The target is a nucleoside 2-deoxyribosyltransferase from Actinomycetota: MRIYVAGPLADVEGVRRVQAEVVAAGHELTLDWSRGPDSQLSDYDSAPEASARIARDDLDAVLTADAVIVVASEHPGRGMFVELGAALASATGGGRVRHVVVAGPIRHESVFYFHPAVTRVAHVGEWLATVA

The starting design is a minibinder of 93 residues: SLERERKVAAYIEELDAFDNTREIIISKLFKQGNVEKSNIARKNMLEYLEKIKEDVRQSGLTDEQIQQVFKRIDEIKEEIAKDKEEFIKAFGN

A model of the two together, with the target as the first chain:
């Protein structure tokens, strides 16, 4: 499958570990946003054109995915909730996304983690085993 | 520096997660006799490892630290080659 991995900027290393598991399971990433040309950007207002490219590329990667995995941790990222919402809208609205997965410890920071279309797992490997 | 040492540890942790998942998935595909999926998975794994190597070259690590991470990548590539040999022995090309 083609898979997008969302997660907080504060836990890029956790996102990368999940991405590694996804690829090792025989899937493809739609985008590794952590290693892109604009991945070092930290002041979006000072770079509106780069910020617009990131926003477009990240959402395009979500909407072209078969599955979206959200890495849940103690560090909720604002961008990852936008991507979760886009994935749910695609999955429930007849779009391409077929699976919306929330992996990791959930601190109940959003009612959207409880949406009926969400599969919740403690570790991404649990979900990967079901779709192998 | 401590930042560089943390980066090395992060790369090794990513590669260890990759290798552990590889072992589990390849074992499952072997039990199923699924040669086609194993070939696709192997291609995707090798492509991903090359992307990590490119990222490591641009990471700001010292040459010694880069070689440390590359050694781990090369070890995983050797395991992938052994996986392929085991599939050939069991199922043919």
């Amino acid at each position: 499958m083609r898979i997008y991995v969302a997660g907080p900027l504060a836990d890029v290393e956790g996102v990368r570990r999940v991405q590694a598991e996804v690829v090792a399971a025989g899937h493809e990433l739609t985008l590794d946003w952590s290693r892109g040309p604009d991945s070092q950007l930290s002041d979006y207002d000072s770079a509106p054109e780069a910020s617009a490219r990131i926003a477009r590329d990240d959402l395009d990667a979500v909407l072209t995915a078969d599955a979206v995995i959200v890495v849940a941790s103690e560090h909720p990222g604002r961008g990852m909730f936008v991507e979760l919402g886009a994935a749910l809208a695609s999955a429930t609205g007849g779009g391409r996304v077929r699976h919306v997965v929330v992996a990791g410890p959930i601190r109940h920071e959003s009612v959207f983690y409880f949406h009926p279309a969400v599969t919740r797992v403690a570790h991404v490997g649990e979900w990967l085993a079901t779709v192998a | 520096s401590l930042e560089r040492e943390r980066k090395v540890a992060a790369y090794i942790e990513e590669l260890d997660a990759f290798d552990n998942t590889r072992e589990i998935i390849i074992s499952k595909l072997f039990k199923q006799g699924n040669v086609e999926k194993s070939n696709i998975a192997r291609k995707n794994m090798l492509e991903y490892l090359e992307k990590i190597k490119e990222d490591v070259r641009q990471s700001g690590l010292t040459d010694e630290q880069i070689q440390q991470v590359f050694k781990r990548i090369d070890e995983i590539k050797e395991e992938i080659a052994k996986d392929k040999e085991e599939f050939i022995k069991a199922f043919g090309n």

The site centers on a target helix that is charged at one end (Glu13, Arg16, Arg17) and largely nonpolar at the other (Ala20, Val23, Ala24, Ala25), with Glu21 alongside. The following loop presents Gly26, His27, Asp32 and Arg35. Every structure and outcome here is computed, and none is measured.

The binder's first helix lies along the target helix. Its Arg6, Glu13 and Glu14 form salt bridges with target Glu13, Arg17 and Arg35, respectively, while its Phe18, Thr21 and Ile25 cover the nonpolar stretch. From the second helix, binder Met45 and Tyr48 reach the same stretch, and Asp55 pairs with target Arg35. Each mutant is made from the running best, initially this design, and compared with it.

The first mutant changes binder glutamate 14 to isoleucine and arginine 22 to valine, both in the first helix. Glu14 rests against target Arg16 and pairs with Arg35, whereas Arg22 only grazes target Ala24. Predicted affinity decreases sharply, and the binder can no longer be placed with confidence. Losing a carboxylate beside the arginines is a plausible cause, although the two mutations are not separated.

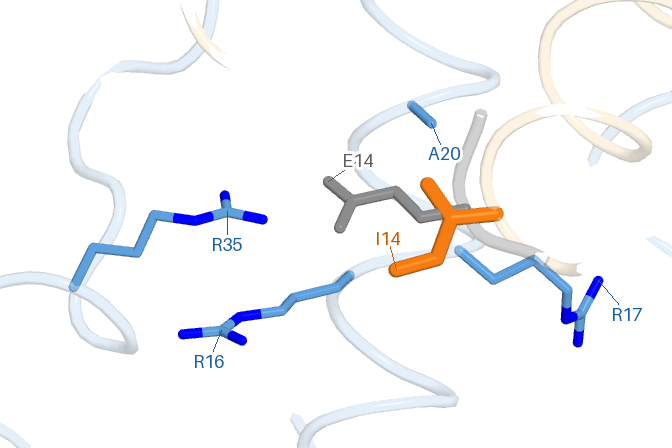
Glutamate 14 to isoleucine, with the old side chain in gray, the new one in orange, and target Arg16, Arg17, Ala20 and Arg35 in blue. Only one of the repeated predictions is pictured each time, with dashes for its possible hydrogen bonds; the text follows the consensus of the predictions, so the two can differ.

Next come arginine 6 to histidine and lysine 51 to tyrosine. Binder Arg6 forms a salt bridge with target Glu13, and Lys51, in the second helix, has no lasting partner on the target. The modelled interaction gets much stronger, and this mutant becomes the running best. His6 lies against target Glu13 and hydrogen bonds to it, while Tyr51 hydrogen bonds to target Asp32 and leans on Asp32 and Arg35. The added grip on the loop is an attractive explanation, but either mutation could contribute.

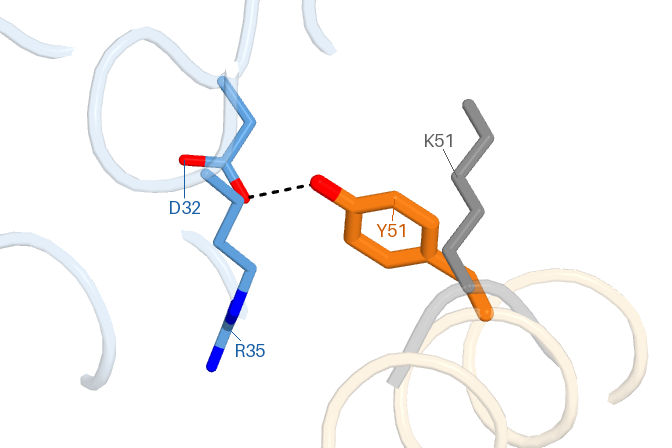
Lysine 51 to tyrosine, beside target Asp32 and Arg35.

Glutamate 14 to aspartate is then paired with alanine 17 to tyrosine. Binder Glu14 still meets target Arg16 and Arg35, and Ala17, a helical turn along, sits against target Arg17 and Glu21. The pair is far inferior by the score. No reliable binding arrangement emerges. Aspartate may be too short to keep the salt bridge, tyrosine may be too large for the space alanine fills, or both.

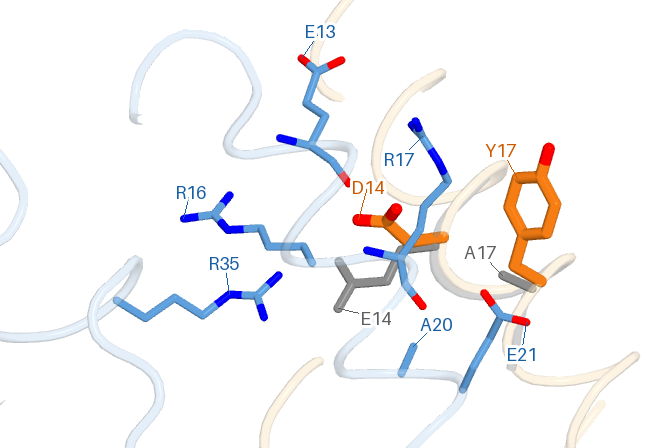
Alanine 17 to tyrosine and glutamate 14 to aspartate, laid onto the earlier design's pose near target Arg16, Arg17, Glu21 and Arg35.

Tyrosine 48 to methionine replaces a ring on the binder's second helix that covers target Ala20 and Val23. This is predicted to weaken binding greatly, and the binder's position becomes uncertain. Methionine is hydrophobic too, so the loss suggests a need for something particular to tyrosine, perhaps its broad, rigid face or its hydroxyl.

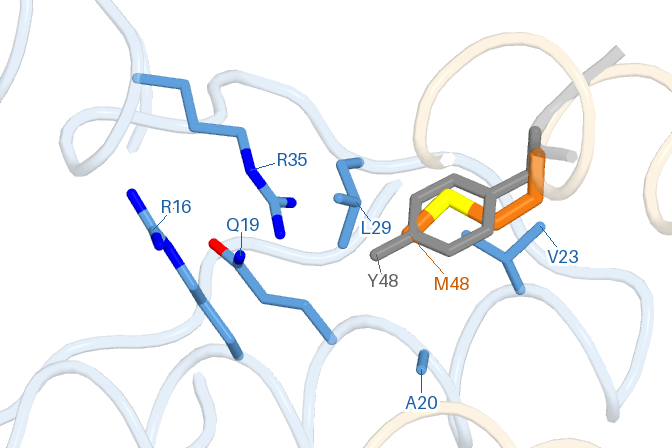
Tyrosine 48 to methionine, among target Arg16, Gln19, Ala20, Val23, Leu29 and Arg35.

In the binder's third helix, glutamine 67 to glutamate adds a negative charge at a position with no regular target contact. Predicted affinity is essentially unchanged, and the mutation is not kept. Glu67 also stays off the target. A hydrogen bond from binder Thr21 to target Glu21 disappears, apparently at little cost.

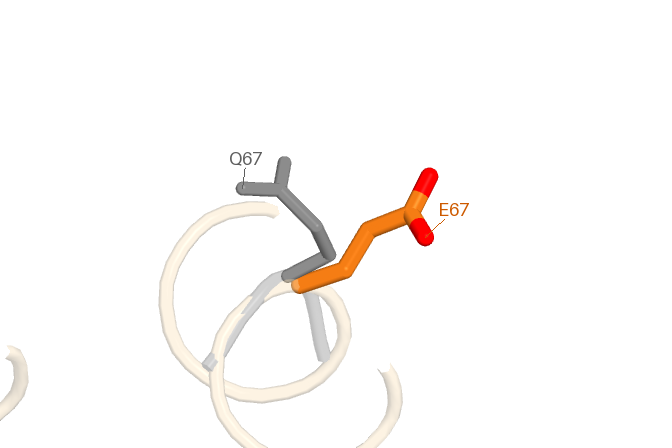
Glutamine 67 to glutamate, with no target residue near enough to draw.

Glutamate 36 to lysine reverses a charge in the binder's second helix, where Glu36 does not engage the target. The modelled interaction stays about as strong, so the running best stands. Lys36 finds no partner either, which probably explains the indifference to charge.

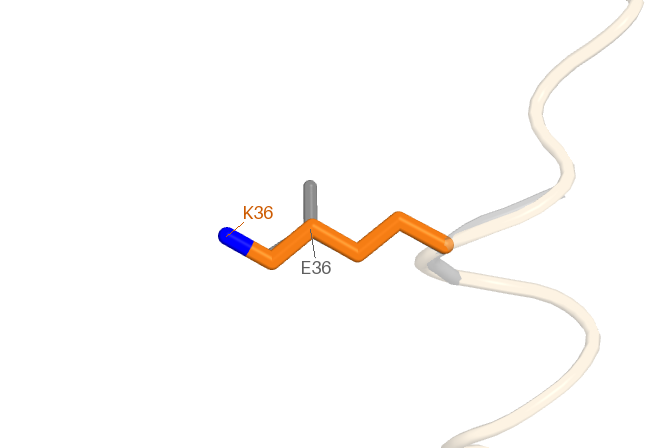
Glutamate 36 to lysine, with no target residue in range.

Another mutant combines arginine 22 to glycine with asparagine 44 to lysine. Binder Arg22 brushes target Ala24, and Asn44, in the second helix, lightly touches target Val23, Gly26, His27 and Glu28. The result is about level by the score and is not carried forward. Gly22 still skims Ala24, and Lys44 hydrogen bonds to the backbone of Gly26. Meanwhile binder Lys28 loses target Ala129 and Ala132, and binder Met45 loses Ala24, so gains and losses may cancel.

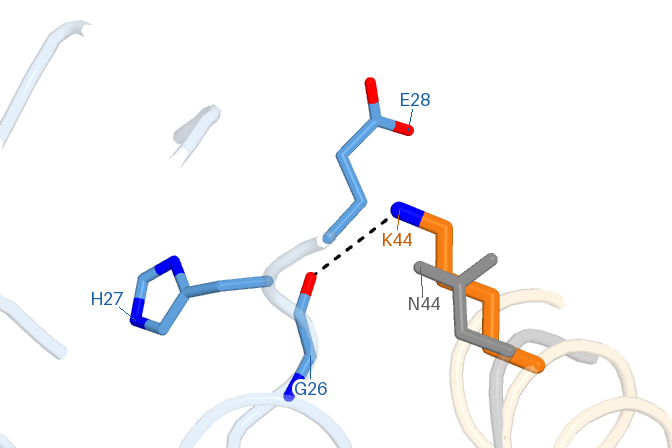
Asparagine 44 to lysine, next to target Gly26, His27 and Glu28.

Serine 27 to glutamate and isoleucine 76 to phenylalanine alter the binder's first and third helices, at positions without persistent target contacts. Together they are expected to hurt binding. Neither new residue engages the target. Binder Thr21 loses its hydrogen bond to target Glu21, but that also happens without penalty in the Glu67 mutant, so the contacts do not explain this result.

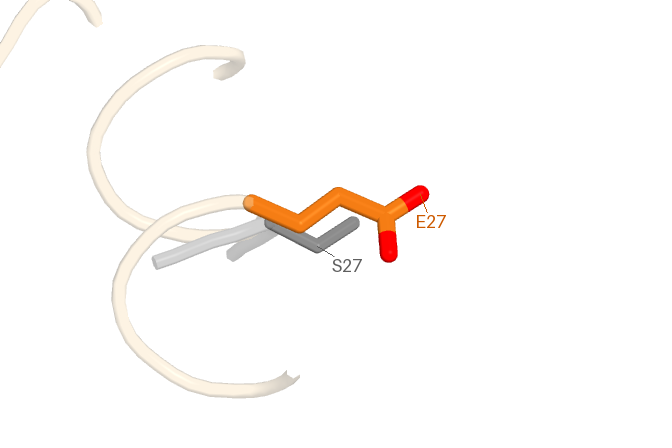
Serine 27 to glutamate, too far from the target for any of its residues to appear.

Phenylalanine 18 to leucine shrinks a side chain of the binder's first helix that lies on target Ala20 and Ala24. Predicted affinity increases, and Leu18 joins His6 and Tyr51 in the running best. Leucine itself only grazes those alanines. Elsewhere, binder Asn44 gains a hydrogen bond to the backbone of target His27 and binder Met45 reaches target Val23, while binder Ala17 and Thr21 give up contact with target Glu21 and Ala25, respectively. Removing the ring may let the second helix settle closer, an example of how a mutation can act through its neighbors.

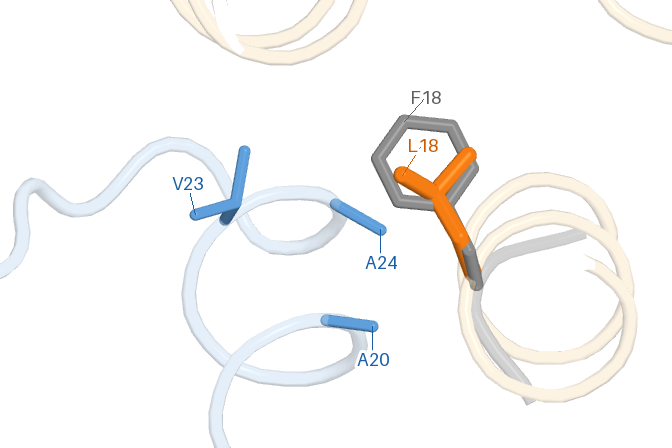
Phenylalanine 18 to leucine, facing target Ala20, Val23 and Ala24.

Tyrosine 51 to tryptophan enlarges the binder ring that hydrogen bonds to target Asp32 and rests on Asp32 and Arg35. The modelled interaction gets much weaker. Trp51 keeps the hydrogen bond and the Arg35 contact but no longer nestles against Asp32. The larger ring may fit the loop poorly, though the change in contacts is modest for so large a loss.

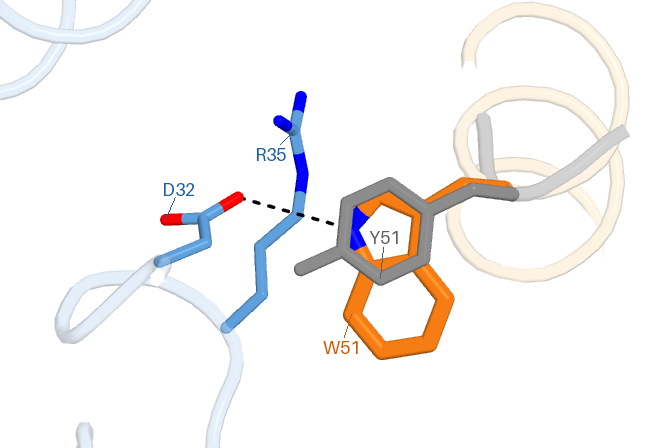
Tyrosine 51 to tryptophan, with target Asp32 and Arg35.

Glutamate 14 to aspartate returns, now with tyrosine 48 to isoleucine. Binder Glu14 engages target Arg16 and Arg35, and Tyr48 covers target Ala20 and Val23. By the score this mutant is far inferior, and the prediction offers no dependable placement. Since replacing Tyr48 alone with methionine does the same, the loss of tyrosine could suffice, leaving the effect of aspartate unknown.

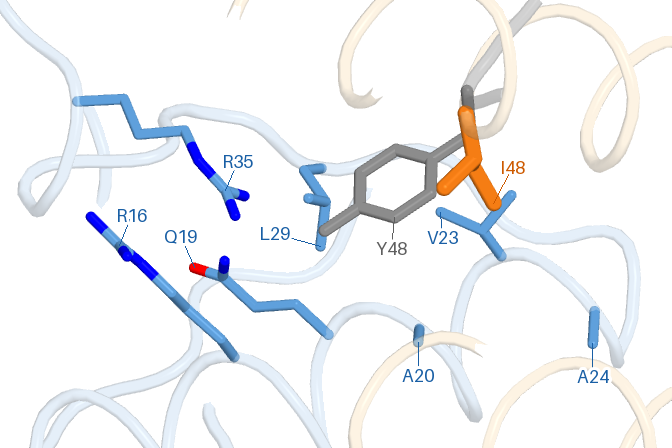
Tyrosine 48 to isoleucine, laid onto the earlier design's pose near target residues including Ala20, Val23 and Arg35.

Asparagine 39 to aspartate puts a charge on a residue of the binder's second helix that has no stable target contact. It is expected neither to help nor to hurt, and is not retained. Asp39 remains out of contact. A hydrogen bond appears between binder Tyr48 and target Arg35, without evident benefit.

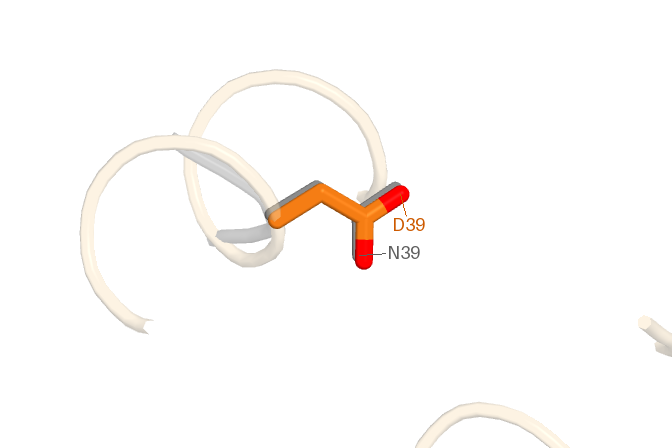
Asparagine 39 to aspartate, with no target residue close enough to show.

Tyrosine 48 to alanine leaves a methyl group where the binder's ring meets target Ala20 and Val23. Predicted affinity decreases steeply, and the model cannot settle on a bound arrangement. As with methionine and isoleucine, nonpolar character alone seems unable to stand in for tyrosine.

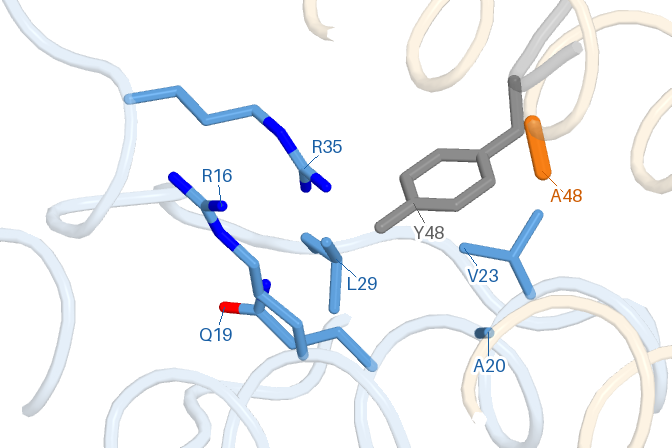
Tyrosine 48 to alanine, among target Arg16, Gln19, Ala20, Val23, Leu29 and Arg35.

Alanine 41 to lysine lengthens a residue of the binder's second helix that just reaches target Val23, Ala24 and Gly26. The mutation is predicted to weaken binding severely. Lys41 presses on Gly26 and binder Thr21 regains target Ala25, but binder Asn44 loses its hydrogen bonds to the backbone of target Gly26 and His27, and binder Met45 leaves Val23. The long side chain probably props the second helix away from the target.

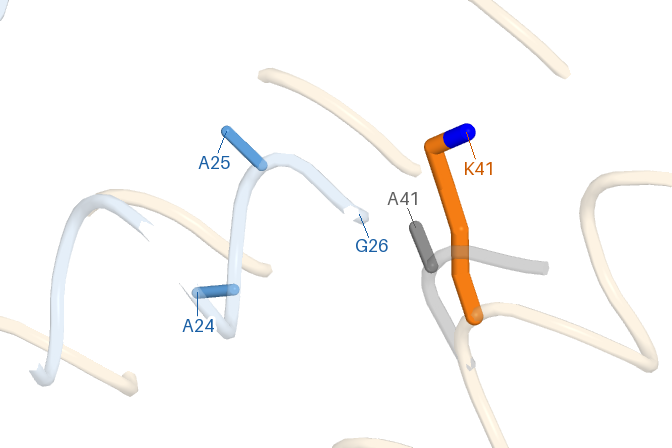
Alanine 41 to lysine, beside target Ala24, Ala25 and Gly26.

Alanine 17 to lysine makes the same substitution in the binder's first helix, where Ala17 sits against target Arg17. The modelled interaction gets far weaker. Lys17 makes only a glancing contact with target His123, outside the original site, which suggests that the binder has shifted. Bulk would fit both this result and the earlier mutant containing Tyr17, and repulsion from target Arg17 may add to it here.

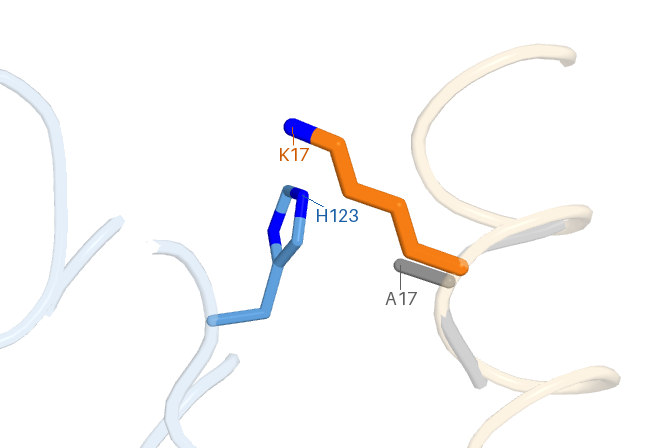
Alanine 17 to lysine near target His123, with the old binder laid onto the new pose.

Serine 27 to glutamate is also combined with isoleucine 40 to threonine. Binder Ser27 has no consistent target partner, and Ile40, in the second helix, skims target Gly26. Predicted affinity holds about steady, and neither mutation is kept. Glu27 stays clear of the target, while Thr40 keeps the faint contact. This hints that Phe76 lies behind the earlier loss with Glu27, although neither is tested alone and the backgrounds differ.

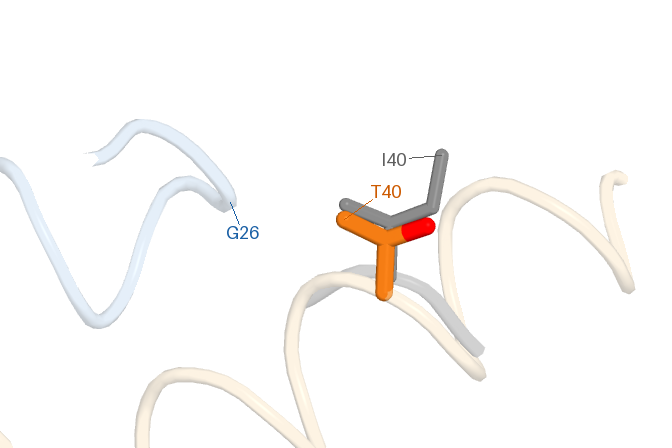
Isoleucine 40 to threonine, next to target Gly26.

The best design overall carries arginine 6 to histidine, phenylalanine 18 to leucine and lysine 51 to tyrosine. It is far superior to the start by the score, and its interface is predicted with confidence. Its sequence is: SLEREHKVAAYIEELDALDNTREIIISKLFKQGNVEKSNIARKNMLEYLEYIKEDVRQSGLTDEQIQQVFKRIDEIKEEIAKDKEEFIKAFGN

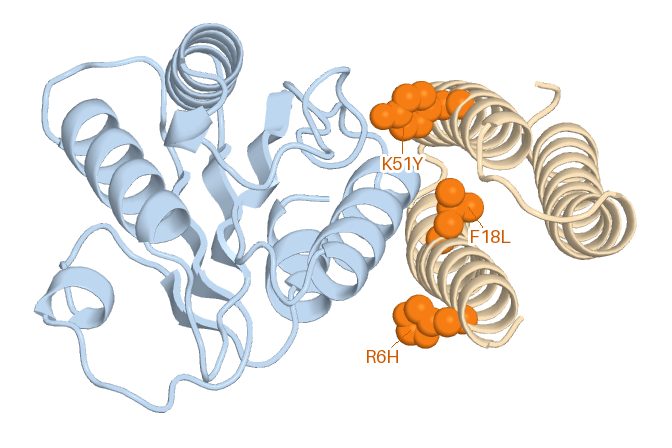
The whole final complex, with the target in pale blue, the binder in pale orange and the side chains that differ from the start as orange spheres.

Against this target, the predictions favor two helices that match both the charged and the nonpolar parts of the site. They favor tyrosine at binder position 48, over target Ala20 and Val23, and at 51, against target Asp32 and Arg35. Acidic binder residues at 13, 14 and 55 meet the target's arginines, although Glu14 is changed only alongside other mutations and the other two are untested. Binder His6 hydrogen bonds to target Glu13, with its contribution unseparated from that of Tyr51. Toward the other end, leucine is preferred to phenylalanine at binder position 18, with binder Thr21, Ile25 and Met45 covering the nonpolar stretch and Asn44 offering a polar group to the loop backbone.

The predictions also favor keeping alanine at binder positions 17 and 41. They argue against long, charged side chains there, against tryptophan at 51 and against aliphatic replacements at 48, and more tentatively against shortening or neutralizing Glu14. The charge changes tried away from the interface offer no predicted gain.